The target is AmmeMemoRadiSam system protein A from Spirochaetales, or possibly a single domain of it.

Here is its sequence: MELNLDNKEKEYYLKISRQAIADELGITFKTDIDPNYNPPHGKDLYGVFVTLTEEGELRGCIGYIRGYESLVNSIRKMAKEAAFHDFRFGPLRKEEFEKIKIEISILSPMQKINSIDEIVIGRDGLMITRQNYSGLLLPQVPVEYNWDLKTYLEHLCMKAGLPTNAYNLPGTIIYRFSAYIFSED

The site combines exposed strands with neighbouring helices and loops, and offers a mix of aromatic, aliphatic and charged side chains.

We start from this 66-residue minibinder: MKKVLEFKDTQEEVFKKLREYLPDPKAMYIILDGSLIVEMEDGRTFRVRKEKLENGKLHVTVYQLN

Computed backbone of the complex, before any changes:
Amino acid sequence: MELNLDNKEKEYYLKISRQAIADELGITFKTDIDPNYNPPHGKDLYGVFVTLTEEGELRGCIGYIRGYESLVNSIRKMAKEAAFHDFRFGPLRKEEFEKIKIEISILSPMQKINSIDEIVIGRDGLMITRQNYSGLLLPQVPVEYNWDLKTYLEHLCMKAGLPTNAYNLPGTIIYRFSAYIFSED
Amino acid sequence: MKKVLEFKDTQEEVFKKLREYLPDPKAMYIILDGSLIVEMEDGRTFRVRKEKLENGKLHVTVYQLN
Repeated sequence: MELNLDNKEKEYYLKISRQAIADELGITFKTDIDPNYNPPHGKDLYGVFVTLTEEGELRGCIGYIRGYESLVNSIRKMAKEAAFHDFRFGPLRKEEFEKIKIEISILSPMQKINSIDEIVIGRDGLMITRQNYSGLLLPQVPVEYNWDLKTYLEHLCMKAGLPTNAYNLPGTIIYRFSAYIFSED
Repeated sequence: MKKVLEFKDTQEEVFKKLREYLPDPKAMYIILDGSLIVEMEDGRTFRVRKEKLENGKLHVTVYQLN
């Protein structure tokens, strides 16, 4: 199922992300969020990543790869995780608040596939599970590297710590998903 | 799954130690129990568990998954 958000919903998610960060910093940040607005996808269970950049460089990026809770709650939590708990950069400081830009990546629900023929390069991110191993690749990865389907599947297996032929083995489950990405400005 | 690191420290020192032990992760994401999964470019994958202590420090445990 293809995710499509109008501008009002995208702006809502970006605003609640920024508000969640401001609240943690103790900053008074006034948003014009309509208290009666119910985002159409807000209660849906999506994976989500929040990416912060500062002066064009990565400042934090944390997410859920599965929809463990409502999209709204996930966005709030992952905004705070990216801002304050990404050990690559340390906690965001108050003076950085005006310097960051927020990007949100929403992962559609994982859909189990029955055949690798269902996979469309460029559309589909993939997750593989087998026994206690799992791995995930985003839909843009095979496009960026100009991979064919076999190569995409082999790298997915390697990402999971599995043999490169694991996608052919009994007990292996492959899921497809899409990513919907939008940002401030 | 093998425990490879365990310590208690302030958040600032926790970030410093994690950055030293797990340099330049390829991806990081949170799973259902609140643990952080850290994927390294060489294919190693780690689970980082943090627990806030009463004194404000963090108890951190790192497991290597593969």

Its first helix lies against the target loop containing F87 and R88. Its second strand runs along target residues I62 to I65, making a backbone hydrogen bond with G63, and its third strand reaches toward the target's K159. Every structure and outcome here is computed by a prediction model, with no experiment to confirm it.

We begin in the binder's first helix with L to I at position 18, and computed binding goes down. Both side chains rest against the target's F87, so no lost contact explains the result. Isoleucine branches closer to the backbone, which may suit the helix or the ring less well.

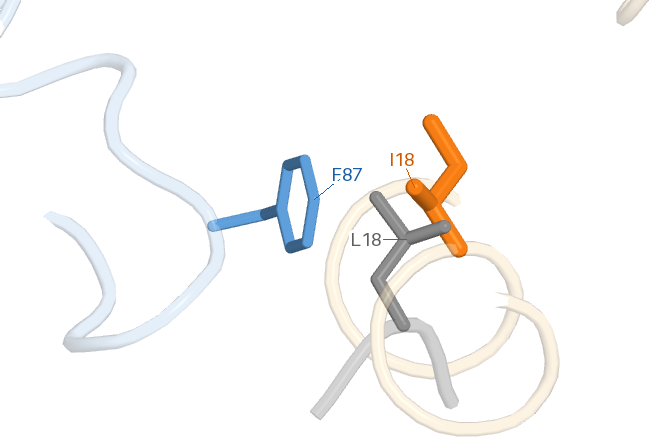
L to I at binder position 18 beside target F87, with the old side chain gray, the new one orange and target residues blue. Each close-up shows one of several predicted models, with close polar atoms joined by dashes; the text follows the consensus of the predictions, so the two can differ.

With K to D at position 26, in the second strand, predicted binding is stronger. The original lysine puts a positive charge close to the target's K159, whereas aspartate forms a salt bridge with it. Replacing repulsion with attraction is the likely benefit, and this becomes the working design.

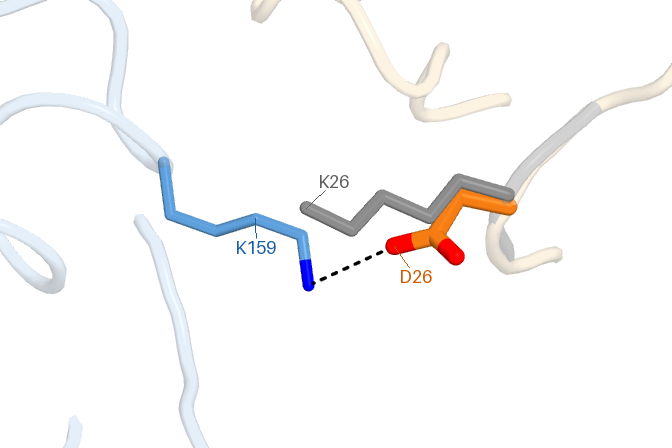
K to D at binder position 26, with target K159.

Next comes M to E at position 40, in the third strand, and the modelled interaction gets much weaker. The methionine has no consistent contact with the target, yet the variant cannot be placed reliably. The contacts offer no explanation, though a charge here might disturb the binder's own fold.

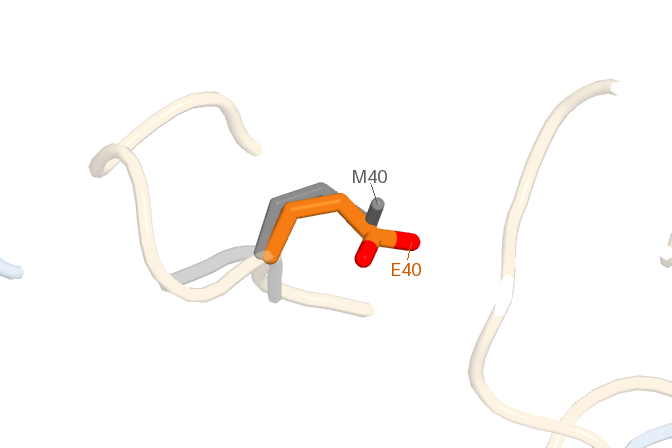
M to E at binder position 40, overlaid on the earlier pose, with no target residue close enough to draw.

Next door, E to Y at position 39 is inferior by the score. In the working design, the glutamate only grazes the target's S134, G135 and K159. Tyrosine lies against the first two and hydrogen bonds to S134, but the second strand's contacts also rearrange. Binder A27 gains a backbone hydrogen bond to R88 and M28 reaches F49 and L136, while P25 leaves F87 and R88 and the D26 salt bridge breaks. Those losses may outweigh the gains.

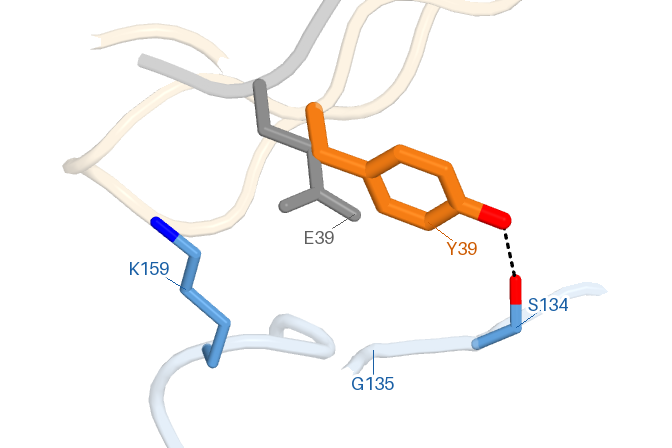
E to Y at binder position 39, with target S134, G135 and K159.

At the binder's last residue, N to D at position 66 sends computed binding down. Asparagine sits against the target's Y133, while aspartate loses that contact and just brushes M158. A neutral amide seems to suit this spot better than a carboxylate.

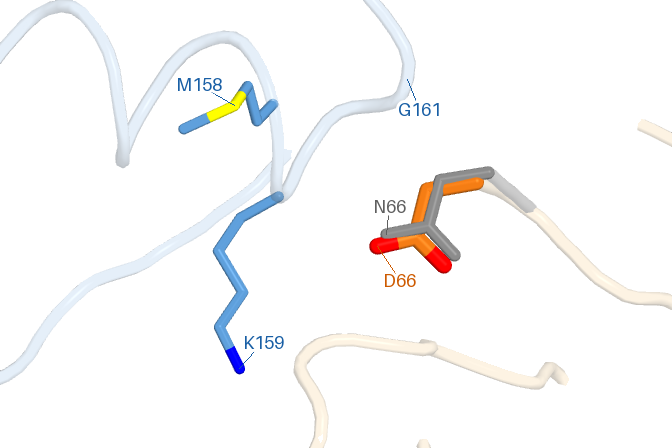
N to D at binder position 66, with the old binder overlaid on the new pose near target M158, K159 and G161.

Back in the first helix, R to I at position 19 makes predicted binding far weaker. Arginine hydrogen bonds to the backbone of the target's F87 and lies along both F87 and R88. Isoleucine's side chain cannot donate that bond, which may be why the model finds no dependable arrangement for the complex.

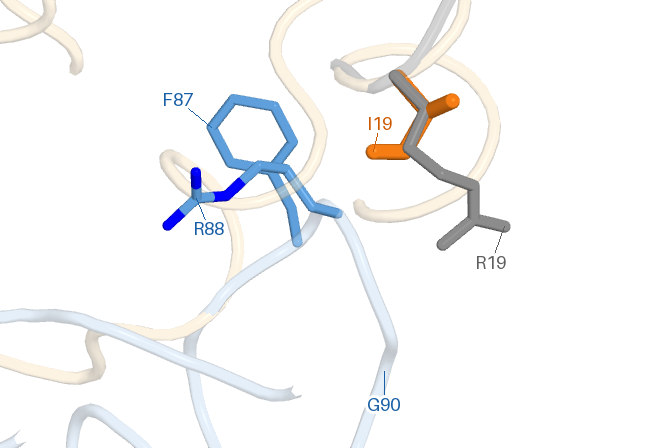
R to I at binder position 19, overlaid on the earlier pose near target F87, R88 and G90.

The change I to L at position 31 leaves computed binding about level. Either residue, in the second strand, only skims the target's Y68, so the shape difference probably matters little. The working design keeps isoleucine.

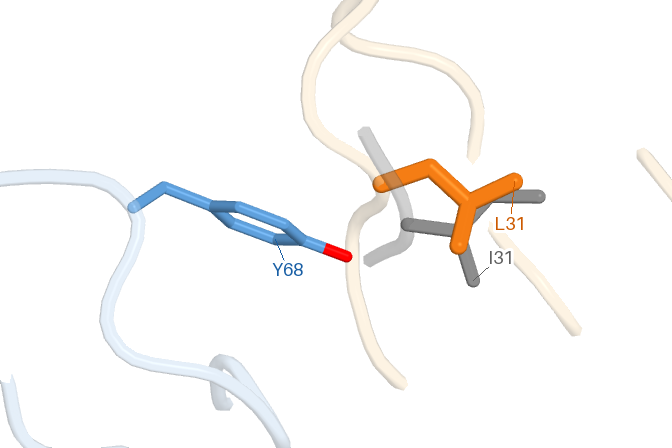
I to L at binder position 31, with target Y68.

For R to E at position 19, the modelled interaction gets weaker. Glutamate is no donor for the F87 backbone, and it makes only faint contact with F87 and R88. As in the design with tyrosine at 39, the binder's P25 contacts and D26 salt bridge disappear, and new second-strand contacts apparently fail to compensate.

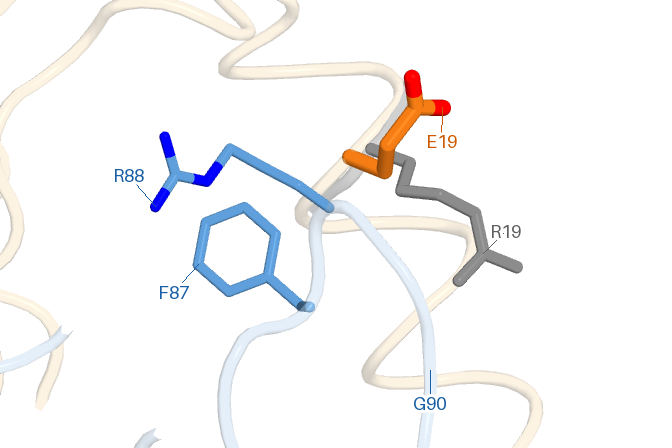
R to E at binder position 19, with target F87, R88 and G90.

The design with Y to D at position 29 is far inferior by the score. This second-strand tyrosine rests on the target's F49 and I65, and with aspartate the binder's placement becomes uncertain. A small, charged group is presumably a poor substitute for a ring on such a hydrophobic surface.

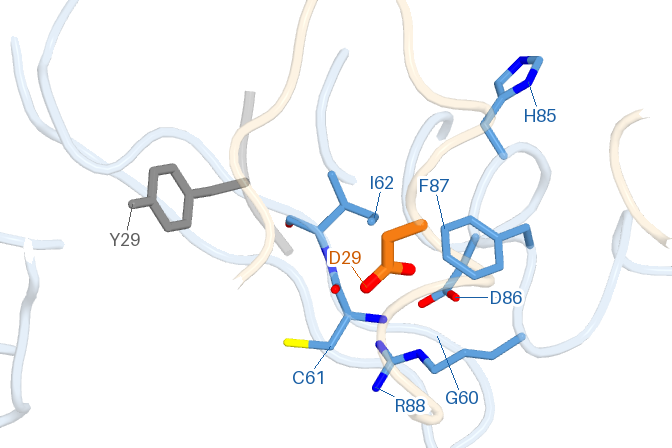
Y to D at binder position 29, overlaid on the earlier pose near target residues including C61, I62 and F87.

One step back along the strand, M to A at position 28 gives weaker predicted binding. Methionine spans the target's I62, F87 and R88, while alanine retains none of these and merely grazes K159. Its neighbours, A27 and Y29, pick up backbone hydrogen bonds, but the P25 contacts and D26 salt bridge go. A long side chain appears to help hold this region in place.

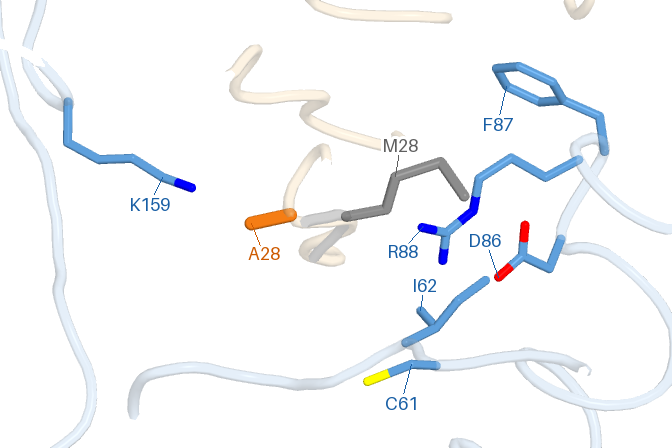
M to A at binder position 28, with target residues including I62, F87, R88 and K159.

When we make F to I at position 15, computed binding goes down sharply. From the first helix, phenylalanine covers the target's H85, F87, G90 and P91, and isoleucine keeps all but H85. Binder R19 also stops nestling against F87 and R88, and P25 leaves F87, although A27 and M28 gain contacts. The ring may therefore seat the whole helix against this loop.

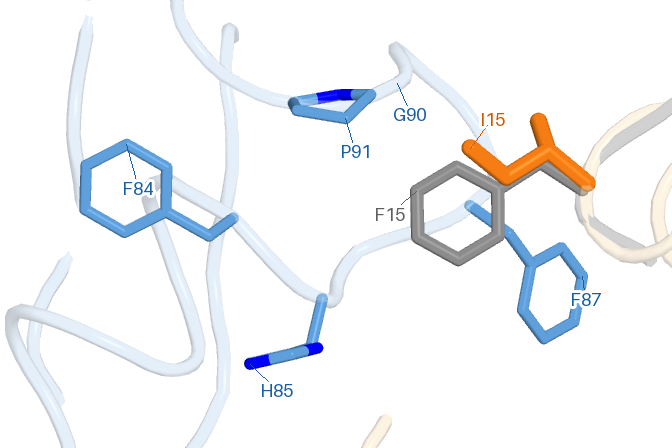
F to I at binder position 15, with target F84, H85, F87, G90 and P91.

With R to G at position 19, the modelled interaction is much weaker, and no trustworthy pose emerges. Glycine removes the side chain that supplies both the hydrogen bond and the packing at F87, and it may also loosen the helix.

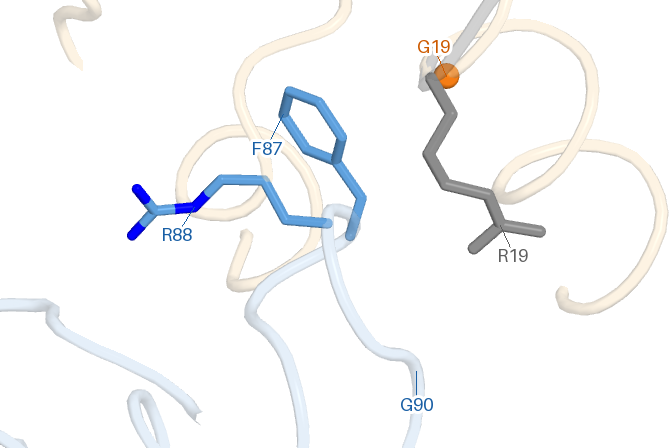
R to G at binder position 19, overlaid on the earlier pose near target F87, R88 and G90.

The change R to Q at position 19 is inferior by the score. Glutamine preserves the backbone hydrogen bond and the contact with F87, but loses R88. The second strand's contacts shift again, at the expense of those from P25 and the D26 salt bridge. The hydrogen bond alone is evidently not enough, and arginine's length or charge probably contributes too.

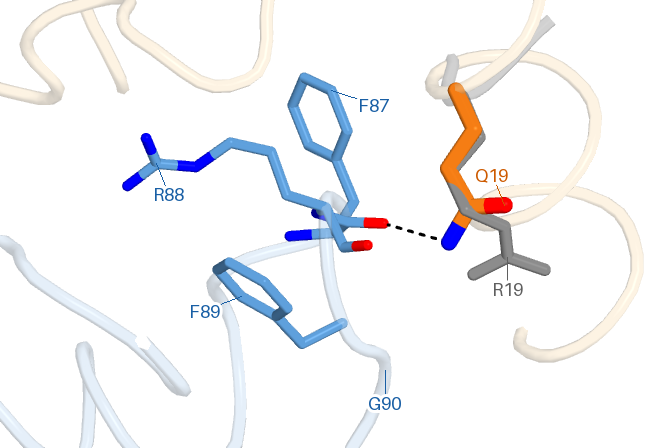
R to Q at binder position 19, with target F87, R88, F89 and G90.

In the second strand, A to M at position 27 brings computed binding up. Alanine has no lasting contact with the target, whereas methionine reaches F49 and L136. The flexible, nonpolar chain plausibly covers hydrophobic surface that was going unused. It joins D26 in the working design.

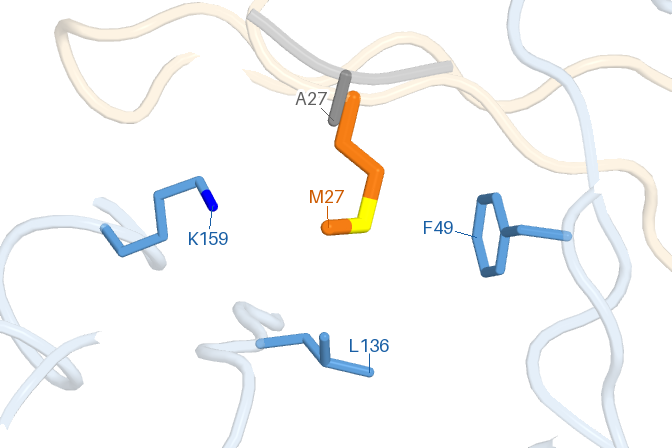
A to M at binder position 27, with target F49, L136 and K159.

On that background, Q to N at position 11 makes predicted binding far weaker. This first-helix glutamine lightly touches the target's F84, H85 and P91, and the shorter asparagine makes no stable contact. Binder R19 also loses its hydrogen bond to F87, M27 leaves F49, and D26 no longer lies snugly against K159. These wider losses suggest that even a light contact can help position the binder.

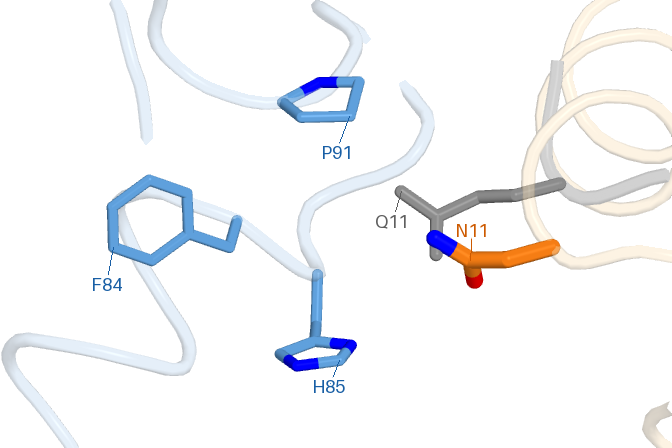
Q to N at binder position 11, with target F84, H85 and P91.

The best design overall carries two changes, K to D at position 26 and A to M at position 27. It is superior to the start by the score, and its interface is predicted with confidence.

Its sequence is: MKKVLEFKDTQEEVFKKLREYLPDPDMMYIILDGSLIVEMEDGRTFRVRKEKLENGKLHVTVYQLN

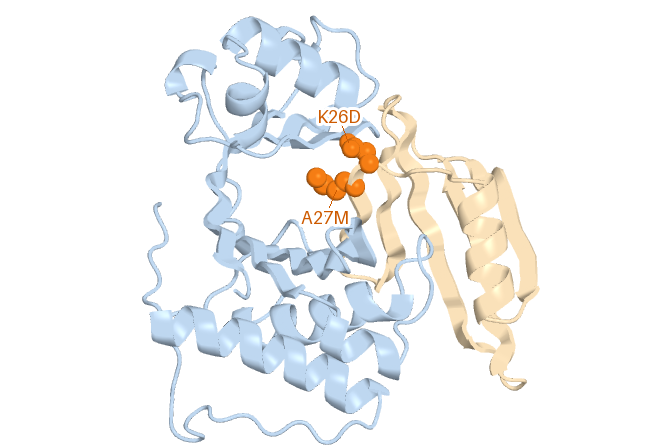
The final complex, with the target pale blue, the binder pale orange and the changed side chains at positions 26 and 27 as orange spheres.

So what does this target want? The predictions favor surrounding its F87 with the binder's F15, L18, L22, P25, M28, L36 and V38. They prefer an aromatic ring at 15, leucine over isoleucine at 18, glutamine's reach at 11, and arginine at 19 to hydrogen bond to the loop's backbone.

Along the second strand, they favor large, hydrophobic side chains: M27 against the target's F49 and L136, M28 against I62, and Y29 against F49 and I65. Binder I30, never varied, adds packing and the backbone bond to G63. Near the target's K159, they favor acidic residues at 26 and 39, with a neutral asparagine at 66 beside Y133.

The predictions argue against a positive charge at 26, an acid at 29, 40 or 66, and shorter side chains at 11, 15, 19 or 28. They also discourage gaining new contacts at the cost of the P25 packing and the D26 salt bridge.